# Tail assembly chaperone: antibody interface edits

The antibody covers a mixed patch of the target, tail assembly chaperone from *Gemmobacter caeni*. The patch combines the start of the chain, a strand with its neighbouring loop, and two short helical stretches joined by a turn. It offers greasy side chains, both kinds of charge and exposed backbone. Everything said here about structure and affinity is what a prediction model expects, not a measurement, and real binding may differ.

Target sequence: MRKISDLPFVKTNGKELHIWAPEVTGDYQKDCATGNAYAADLVKFMEETGNPTVFAHIVKAMPAKTGAVEIGFLTAIAMKAVGLRYPAA

Starting antibody, heavy-chain and light-chain variable domains: VH: EVQLVESGGGLVKPGGSLKLSCTASGFTFSKFNMSWVRQTPEKRLEWVAFIRRRGEYKYYPDTVKGRFTISRDNAENTLYLQMSSLKSEDTAIYYCARMLQSYFDYWGLGTTLTVSS VL: DIQMTQSPSSLSASLGGRVTITCKASQDVLDDVAWYQHKPGKGPRLLIHYSSTLAPGIPSRFSGSGSGRDYSFSISNLEPEDVATYYCLQTLEEYSFGAGTKLELK

This is the structural model for those sequences.
Amino acid sequence: MRKISDLPFVKTNGKELHIWAPEVTGDYQKDCATGNAYAADLVKFMEETGNPTVFAHIVKAMPAKTGAVEIGFLTAIAMKAVGLRYPAA
Amino acid sequence: EVQLVESGGGLVKPGGSLKLSCTASGFTFSKFNMSWVRQTPEKRLEWVAFIRRRGEYKYYPDTVKGRFTISRDNAENTLYLQMSSLKSEDTAIYYCARMLQSYFDYWGLGTTLTVSS
Amino acid sequence: DIQMTQSPSSLSASLGGRVTITCKASQDVLDDVAWYQHKPGKGPRLLIHYSSTLAPGIPSRFSGSGSGRDYSFSISNLEPEDVATYYCLQTLEEYSFGAGTKLELK
């Protein structure tokens, strides 16, 4: 089973777990794309493990003022949930 | 009323094989992930197998990987555990468990496997 | 490989009293802790999930709390039917049970 620490936005420090530690550049388009890529990895993780609660933990750990990474991540998850596809890039 | 009924337990010699069954009723079986969890004679609970609702993913702890196979028949509302290369440490009461989100919300009464010479 | 260290292994308490059981995770489990009651000849019964949320139909004399690595479970106003073994479970990564706590009445 894939480990939660294998996700690219998760960081561990000894016994501490940071479930949402994304890379942020400040470039809106790059950060949205990073969020989209993170969402794709999370969807695959949830499909493989059957554990959807990780999504709730991630949302709980997001900052109150969401940035482009969070927007790109949440939007991509929502598109998957309603069966919409992003246009081919 | 959610009901899970395990069967197929018994006495098996080391190295032997046995298949457990679990019949589900009172809910839409095909919408739920399922697991097998066992209780050892020392009263410890150990998860031993997980299966996705359509059977598309299966997972096992290292202690049983390669020896146990979980499967399901959604048309017959039945969960299975095929066990092979059985060891004395596999002696336990085996429970069928329904999963909700990440935890086990309903369990059967269990079926007992004894592995001894 | 998240381990749950449950304490105590057994305890005895008086009718109407209160008991507390603890579980310490080997790493942060983000409140993904459930508590089960298990009586011989029956399947385990879910009492608490998400550290502190009562399962449907469970009386409020059962409670849970904690965060990070440290989790507690309490029963108040003990009744005879509370004689059982109690287990914590973490579900953040795979599934790891505590060793159990056998509760007896004096």
């Amino acid at each position: 089973m894939r480990k939660i620490s294998d996700l690219p936005f998760v960081k561990t420090n000894g016994k501490e777990l940071h479930i949402w530690a994304p890379e942020v550049t400040g470039d809106y388009q790059k950060d949205c794309a990073t969020g989209n890529a993170y969402a794709a990895d999370l969807v695959k993780f949830m499909e493989e493990t059957g554990n959807p609660t990780v999504f709730a933990h991630i949302v709980k750990a997001m900052p109150a003022k969401t940035g482009a990474v969070e927007i790109g991540f949440l939007t991509a998850i929502a598109m998957k949930a309603v069966g919409l596809r992003y246009p081919a890039a | 009323e959610v009901q899970l009924v395990e069967s197929g337990g018994g006495l098996v010699k080391p190295g032997g094989s046995l298949k457990l069954s679990c019949t589900a009723s009172g809910f839409t079986f095909s919408k739920f992930n399922m697991s097998w969890v066992r209780q050892t004679p020392e009263k410890r609970l150990e998860w031993v197998a997980f299966i996705r609702r359509r059977g598309e993913y299966k997972y096992y702890p290292d202690t049983v990987k390669g020896r146990f196979t979980i499967s399901r028949d959604n048309a017959e509302n039945t969960l299975y555990l095929q066990m092979s290369s059985l060891k004395s440490e596999d002696t336990a009461i085996y429970y069928c468990a329904r999963m909700l989100q990440s935890y086990f919300d309903y369990w059967g009464l269990g079926t007992t496997l004894t592995v001894s010479s | 490989d998240i381990q749950m260290t449950q304490s105590p292994s057994s305890l005895s308490a008086s009718l109407g009293g209160r008991v507390t059981i603890t579980c310490k995770a080997s790493q942060d489990v983000l409140d993904d802790v459930a508590w089960y009651q298990h009586k011989p000849g029956k399947g385990p019964r879910l009492l608490i999930h998400y550290s502190s949320t009562l399962a449907p139909g469970i009386p409020s004399r059962f409670s849970g709390s904690g965060s990070g690595r440290d989790y507690s479970f309490s029963i108040s106003n003990l009744e005879p039917e509370d004689v059982a073994t109690y287990y914590c479970l973490q579900t953040l990564e795979e599934y790891s049970f505590g060793a159990g706590t056998k509760l007896e009445l004096k």

Residues are numbered sequentially along each chain, so both antibody chains have a residue 50. On the target, Met1 to Ile4 form one edge of the patch, Gly14 to Ile19 another, and Met46 to His57 the helices and turn. In the starting model, heavy-chain CDR-H2 lies over Glu47 and Glu48, while the light-chain loops reach Met1, Lys3, Ile4, Lys15, Leu17 and His57. Each candidate below is compared with the running best, which is at first the starting antibody.

## 1. Heavy-chain p.Tyr59Phe, light-chain p.Glu94Ala

Heavy-chain Tyr59, in CDR-H2, rests against target Met1, Glu48 and Thr49, and its side chain hydrogen-bonds to the backbone of Glu48. Light-chain Glu94, in CDR-L3, lies against Met1. The edits remove a hydroxyl from the first and most of the side chain from the second.

Together they are predicted to be harmful, and the running best stays. The model does not place either new residue reliably. One possible reason is that alanine is too small to cover Met1 well, but the pair cannot be separated.

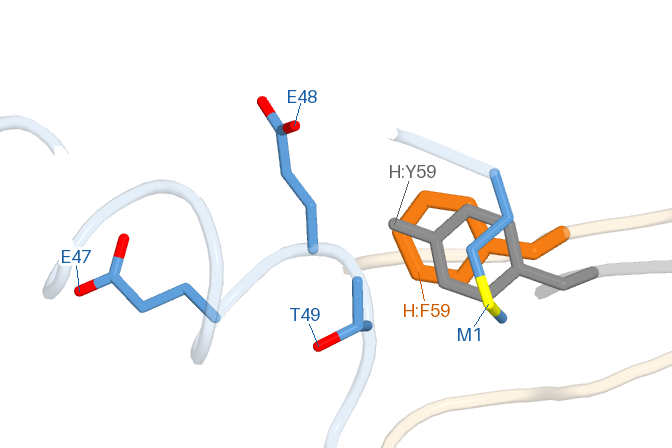
Heavy-chain p.Tyr59Phe near target Met1, Glu47, Glu48 and Thr49, with the old side chain in gray, the new one in orange and the target in blue. Here and below, any dashes link polar atoms that lie close in one sampled model; the description keeps to bonds found in a majority of the models.

## 2. Heavy-chain p.Tyr57Asn and p.Tyr59Thr, light-chain p.Leu30Ile

Two CDR-H2 tyrosines change at once. Tyr57 lies over target Glu47 and Glu48, and Tyr59 makes the contacts described above. In CDR-L1, light-chain Leu30 fills a space between Leu17, Ile19 and His57, and isoleucine changes its shape but not its greasy character.

Predicted affinity decreases, so none of the three edits is kept. Their new positions are uncertain in the model. Asparagine has much less surface than tyrosine to lay over the two glutamates, which may contribute.

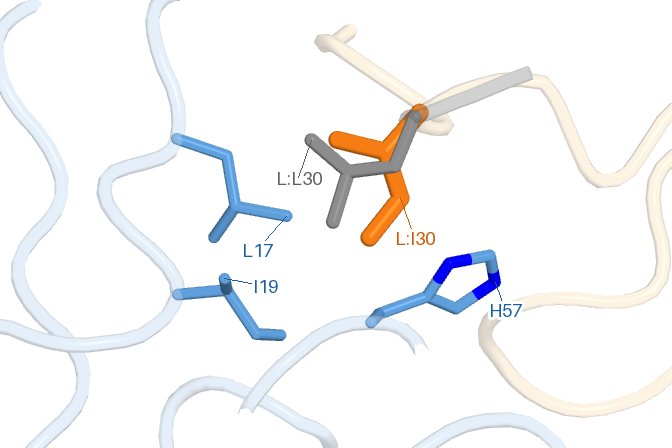
Light-chain p.Leu30Ile beside target Leu17, Ile19 and His57.

## 3. Light-chain p.Leu30Tyr and p.Leu92Phe

Both edits swap a leucine for an aromatic residue. Leu30 sits among target Leu17, Ile19 and His57, while Leu92, in CDR-L3, sits against Ile4.

The modelled interaction gets weaker, and the running best is unchanged. Neither ring has a dependable placement. Both are bulkier than leucine, so crowding is a plausible cause, though the model does not show which edit matters more.

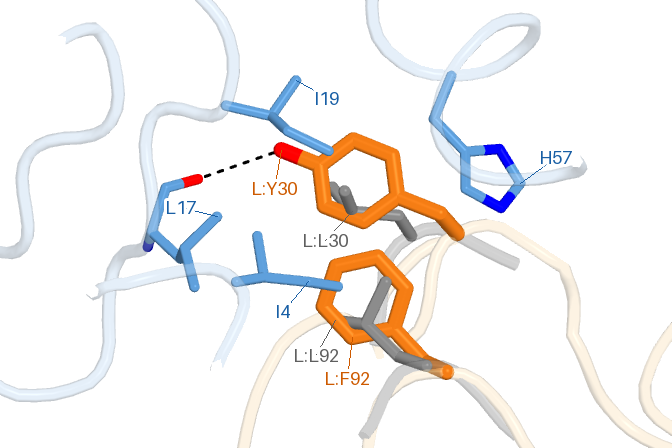
Light-chain p.Leu30Tyr and p.Leu92Phe, with target Ile4, Leu17, Ile19 and His57.

## 4. Heavy-chain p.Phe50Leu and p.Tyr59Pro

Heavy-chain Phe50, in CDR-H2, only grazes target Thr49 and Gly50. Tyr59 is much more engaged, with Met1, Glu48 and Thr49 around it and a hydrogen bond to the backbone of Glu48.

The pair is predicted to be harmless, with affinity about level, but it is not carried forward. Leu50 has no lasting contact and Pro59 merely approaches Met1. Elsewhere, light-chain Glu93 moves off Ile4, while heavy-chain Tyr57 settles against Thr49 and its side chain hydrogen-bonds to the backbones of Glu48 and Thr49. Those new polar contacts may offset what Tyr59 gave.

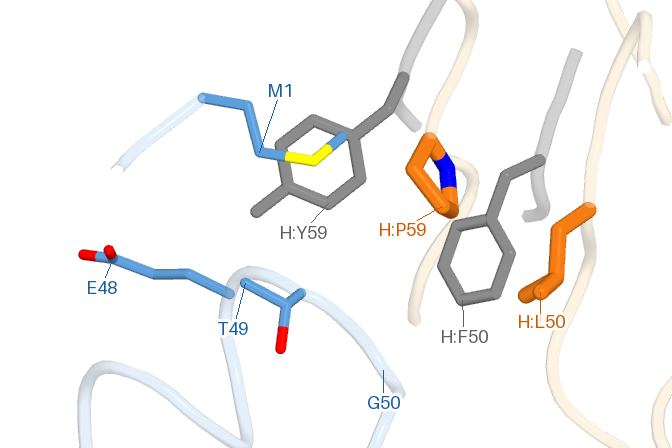
Heavy-chain p.Tyr59Pro and p.Phe50Leu around target Met1, Glu48, Thr49 and Gly50.

## 5. Heavy-chain p.Tyr59Phe, light-chain p.Tyr50Leu

The Tyr59 edit returns with a different partner. Tyr59 still has its contacts with target Met1, Glu48 and Thr49. Light-chain Tyr50, in CDR-L2, has no lasting contact to lose.

Predicted affinity hardly moves, and the running best is retained. Phe59 keeps only its contact with Glu48, Leu50 remains idle, and light-chain Glu93 comes away from Ile4. Phenylalanine cannot replace the tyrosine's hydroxyl hydrogen bond, but its ring may preserve enough contact to limit the cost here.

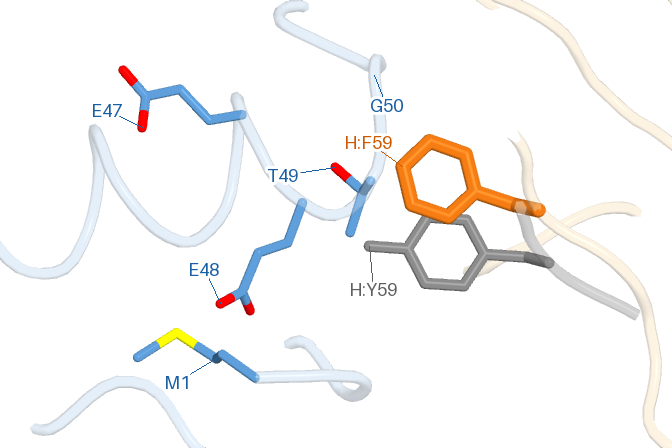
Heavy-chain p.Tyr59Phe near target Met1, Glu47, Glu48, Thr49 and Gly50.

## 6. Heavy-chain p.Ser102Pro, light-chain p.Leu30Tyr and p.Glu93Asp

Heavy-chain Ser102, in CDR-H3, lies at the fringe of target Asn51 and Thr53. Leu30 occupies its place by Leu17, Ile19 and His57. Light-chain Glu93, in CDR-L3, touches Lys3 and Ile4, and its side chain hydrogen-bonds to the backbone of Ile4. Aspartate keeps the negative charge on a shorter side chain.

The combination is expected to reduce affinity by a large margin and is dropped. None of the three new residues is placed with confidence. Tyrosine's bulk at position 30 could be part of the problem, but this candidate alone cannot show that.

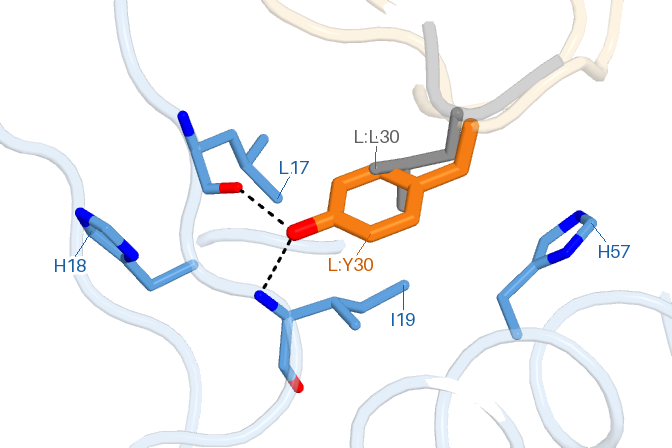
Light-chain p.Leu30Tyr with target Leu17, His18, Ile19 and His57.

## 7. Heavy-chain p.Ser102Pro, light-chain p.Glu93Asp

This is the previous candidate with Leu30 left in place. Ser102 again starts at the edge of target Asn51 and Thr53, and Glu93 between Lys3 and Ile4.

Predicted affinity is essentially unchanged, and neither edit is kept. Pro102 stays near the same two residues, and Asp93 reproduces every contact of Glu93. Heavy-chain Gln101 gains contact with Gly50 and a side-chain hydrogen bond to its backbone, while Tyr59 loses Thr49. Since only residue 30 separates this candidate from the last, the earlier large drop is traceable to Tyr30, at least in this company.

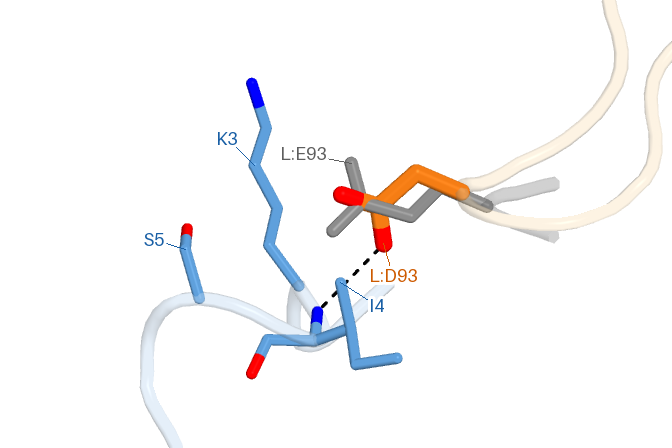
Light-chain p.Glu93Asp beside target Lys3, Ile4 and Ser5.

## 8. Heavy-chain p.Tyr59Arg, light-chain p.Asp28Leu

Tyr59 holds its place by target Met1, Glu48 and Thr49. Light-chain Asp28, in CDR-L1, shares a backbone-to-backbone hydrogen bond with Lys15 and rests against Leu17. One edit introduces a positive charge, and the other removes a negative one.

The pair is predicted to be strongly harmful, and the running best stands. Neither new side chain has a clear position. Leucine takes away a negative charge close to Lys15, which is a likely but unproven part of the loss.

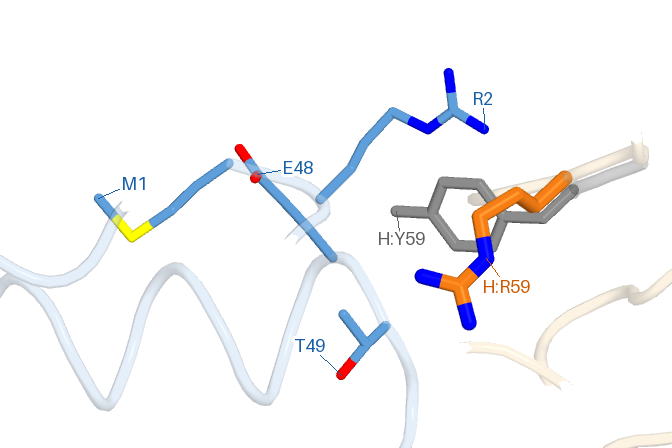
Heavy-chain p.Tyr59Arg near target Met1, Arg2, Glu48 and Thr49.

## 9. Heavy-chain p.Arg52Gln, light-chain p.Asp28Glu and p.Glu93Asp

Heavy-chain Arg52, in CDR-H2, hydrogen-bonds through its side chain to the backbone of target Glu47. Asp28 makes its backbone link to Lys15 and touches Leu17. Glu93 contacts Lys3 and Ile4.

The modelled interaction gets stronger, and all three edits enter the running best. Gln52 now hydrogen-bonds to the side chain of Glu47. Glu28 keeps the backbone link to Lys15, lies against Glu16 and adds a side-chain hydrogen bond to the backbone of Leu17. Asp93 repeats the contacts of Glu93, and Tyr59 loses Thr49. Glutamate's extra length may help it reach Leu17, though the gain belongs to the trio.

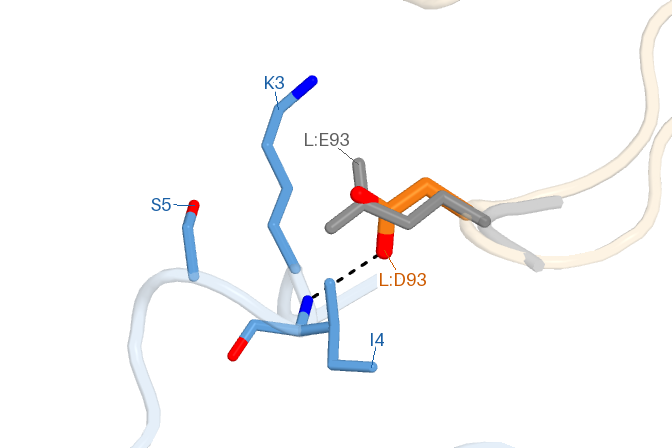
Light-chain p.Glu93Asp with target Lys3, Ile4 and Ser5.

## 10. Light-chain p.Leu30Phe and p.Leu92Val

Leu30 still sits among target Leu17, Ile19 and His57, and Leu92 against Ile4. One edit enlarges the side chain and the other trims it.

Predicted affinity decreases, so both leucines remain. Phe30 keeps all three neighbours and gains a hydrogen bond from its own backbone to His57. Val92 makes only passing contact with Ile4 and Asn51, and Glu28 loses all its listed contacts with Lys15, Glu16 and Leu17. The larger ring may disturb nearby Glu28, despite its own good contacts.

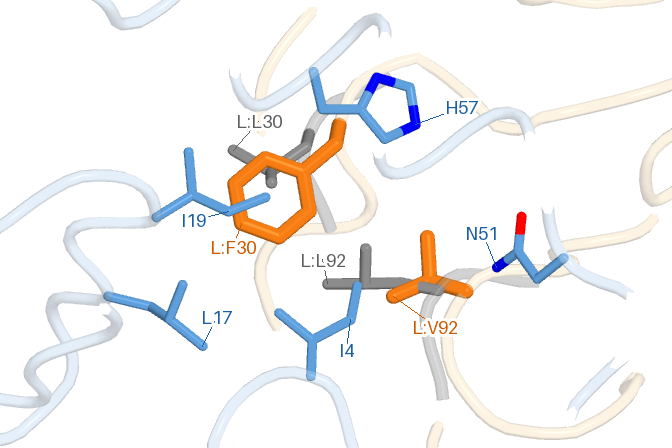
Light-chain p.Leu30Phe and p.Leu92Val around target Ile4, Leu17, Ile19, Asn51 and His57.

## 11. Heavy-chain p.Phe50Tyr, light-chain p.Tyr50Asn

In the running best, heavy-chain Phe50 lies against target Thr49, and light-chain Tyr50 now touches His57. The first edit adds a hydroxyl to a ring, and the second replaces a ring with a small polar side chain.

The pair is expected to enhance affinity, and both edits are carried forward. Heavy-chain Tyr50 touches Met1 and Thr49, and its side chain hydrogen-bonds to the backbones of Glu48, Thr49 and Gly50. Light-chain Asn50 has no lasting contact. The added hydroxyl is the likeliest source of the gain, since phenylalanine cannot make those bonds.

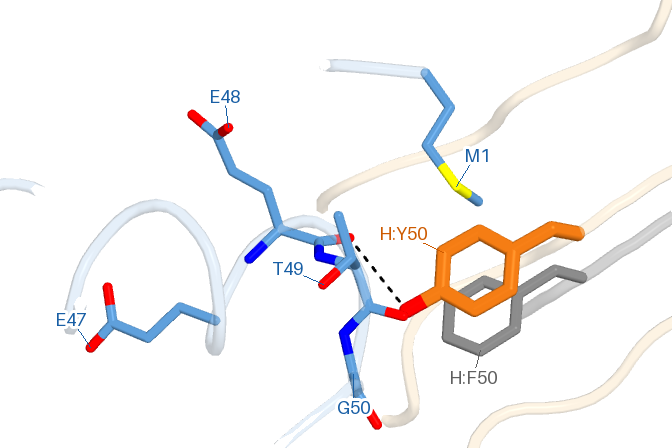
Heavy-chain p.Phe50Tyr near target Met1, Glu47, Glu48, Thr49 and Gly50.

## 12. Light-chain p.Gln27Tyr and p.Asp93Pro

Light-chain Gln27, in CDR-L1, lies along target Lys15. Asp93 contacts Lys3 and Ile4, with a side-chain hydrogen bond to the backbone of Ile4.

Predicted affinity falls sharply, and neither edit is adopted. Tyr27 still covers Lys15, but Pro93 has only slight contact with Met1 and Arg2. Proline has neither the negative charge that suits Lys3 nor a side chain able to hydrogen-bond, which probably explains part of the drop.

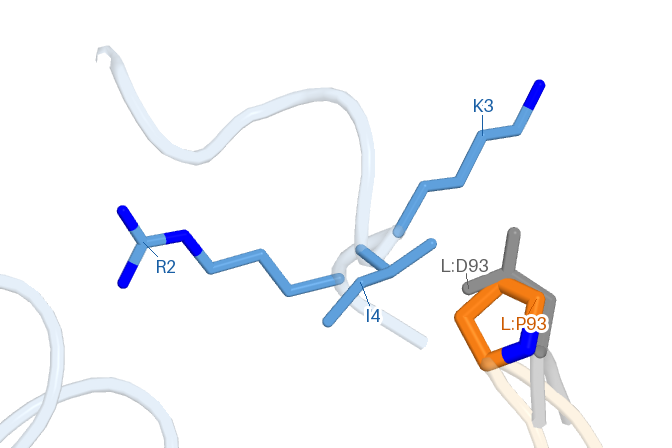
Light-chain p.Asp93Pro beside target Arg2, Lys3 and Ile4.

## 13. Heavy-chain p.Tyr50Phe and p.Met99Leu, light-chain p.Leu30Lys

The first edit reverses heavy-chain Tyr50, with its contacts to target Met1 and Thr49 and its hydrogen bonds to the Glu48, Thr49 and Gly50 backbones. Met99, in CDR-H3, has no lasting contact. Leu30 touches Leu17, Ile19 and His57, and its backbone hydrogen-bonds to His57.

The set is predicted to be harmful, and the running best holds. Phe50 is left with faint contacts, and Leu99 stays idle. Lys30 keeps its predecessor's contacts and adds a side-chain hydrogen bond to the Leu17 backbone, while Tyr59 regains its bond to the Glu48 backbone. Losing the hydroxyl at position 50 may outweigh these additions.

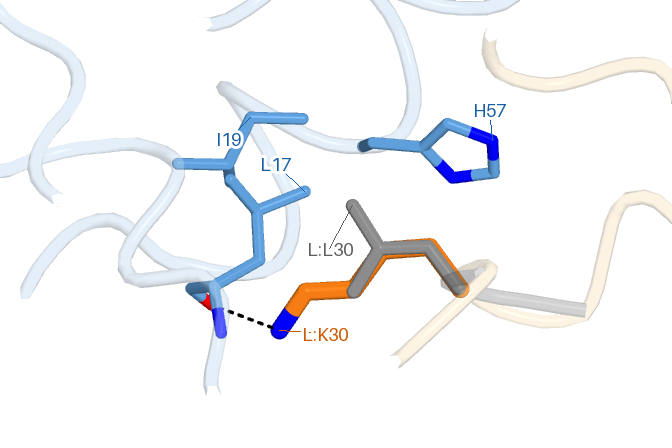
Light-chain p.Leu30Lys with target Leu17, Ile19 and His57.

## 14. Heavy-chain p.Tyr59Phe, light-chain p.Leu92Ser

In the running best, Tyr59 touches target Met1 and Glu48 without a hydrogen bond. Leu92 covers Ile4.

The modelled interaction gets weaker, and both edits are set aside. Phe59 keeps both neighbours, but Ser92 only skims Ile4. Asp93 loses its contact and hydrogen bond with Ile4, and Gln27 leaves Lys15. Small, polar serine is a poorer match than leucine for greasy Ile4, which may account for some of the loss.

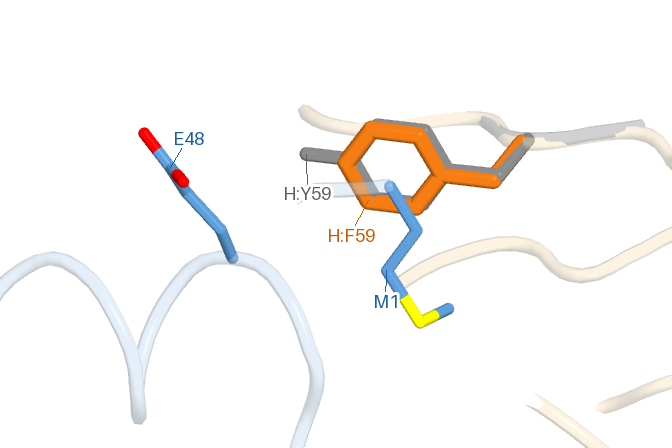
Heavy-chain p.Tyr59Phe near target Met1 and Glu48.

## 15. Heavy-chain p.Tyr59Ser, light-chain p.Glu94Val

Tyr59 again begins against target Met1 and Glu48, and Glu94 against Met1. One edit gives up a large ring for a small hydroxyl side chain, and the other gives up a charge for a compact greasy group.

The pair is predicted to be helpful, and both edits join the running best. Ser59 touches Met1 and hydrogen-bonds through its side chain to the backbone of Glu48. Val94 stays on Met1, now joined by heavy-chain Trp47. Heavy-chain Tyr50 gains contact with Glu48 and a bond to the Glu47 backbone, but loses its bond to the Thr49 backbone. Gln101 leaves Pro52, and Gln27 leaves Lys15. Valine suits greasy Met1 better than a charged glutamate does, a likely but not isolated contribution.

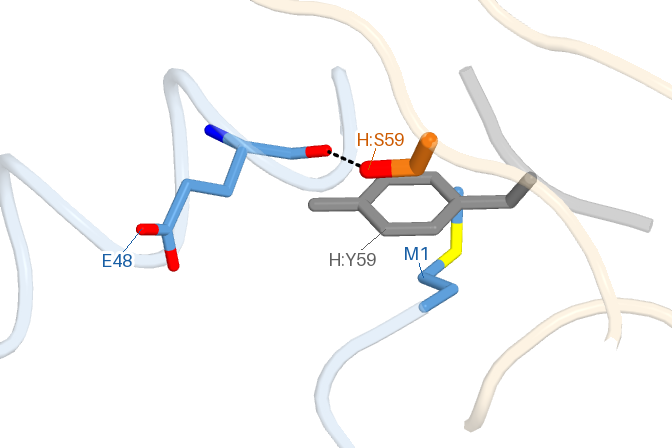
Heavy-chain p.Tyr59Ser beside target Met1 and Glu48.

## The overall best

The last candidate is the overall best, with a predicted affinity far above the start, although its modelled interface is only moderately certain. It carries heavy-chain p.Phe50Tyr, p.Arg52Gln and p.Tyr59Ser, and light-chain p.Asp28Glu, p.Tyr50Asn, p.Glu93Asp and p.Glu94Val.

Final antibody, heavy-chain and light-chain variable domains: VH: EVQLVESGGGLVKPGGSLKLSCTASGFTFSKFNMSWVRQTPEKRLEWVAYIQRRGEYKSYPDTVKGRFTISRDNAENTLYLQMSSLKSEDTAIYYCARMLQSYFDYWGLGTTLTVSS VL: DIQMTQSPSSLSASLGGRVTITCKASQEVLDDVAWYQHKPGKGPRLLIHNSSTLAPGIPSRFSGSGSGRDYSFSISNLEPEDVATYYCLQTLDVYSFGAGTKLELK

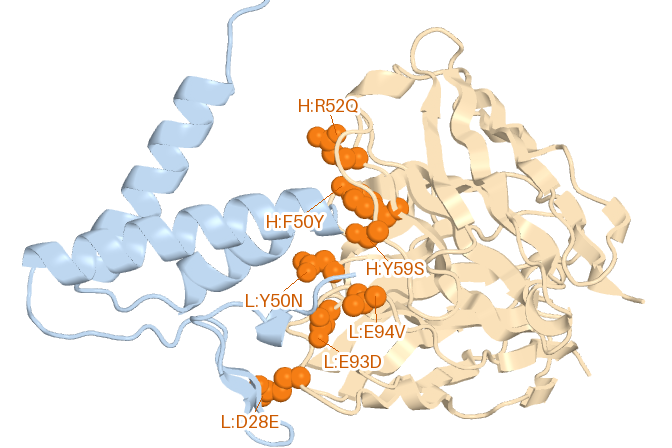
The whole final complex, with the target in pale blue, the antibody in pale orange and the side chains that differ from the start as orange spheres.

## What this target wants from a binder

The predictions favor a heavy chain that offers hydrogen-bonding side chains to the Glu47 to Gly50 stretch. Position 50 is the clearest case: tyrosine arrives with a gain, and the candidate that returns it to phenylalanine loses ground, though other edits come along both times. Glutamine at 52 suits Glu47 within a successful trio. At 59, serine appears in a gain, while phenylalanine, threonine, proline and arginine never do. Phenylalanine there ranges from neutral to harmful depending on its partners.

On the light chain, leucine at 30 is best left alone. Isoleucine, tyrosine, phenylalanine and lysine all appear in weaker candidates, and the evidence against tyrosine is the most direct. Even good local contacts do not rescue phenylalanine or lysine. Leucine at 92 also looks right for Ile4, since phenylalanine, valine and serine all accompany losses.

An acidic residue is favored at light-chain 28, near Lys15, and at 93, near Lys3. Leucine at 28 and proline at 93 both occur in large drops, each beside another edit. At 94, against Met1, valine looks better than glutamate, whereas alanine appears only in a loss. The general advice is to match greasy with greasy, keep negative charge near the lysines, and avoid extra bulk beside Leu17 and His57.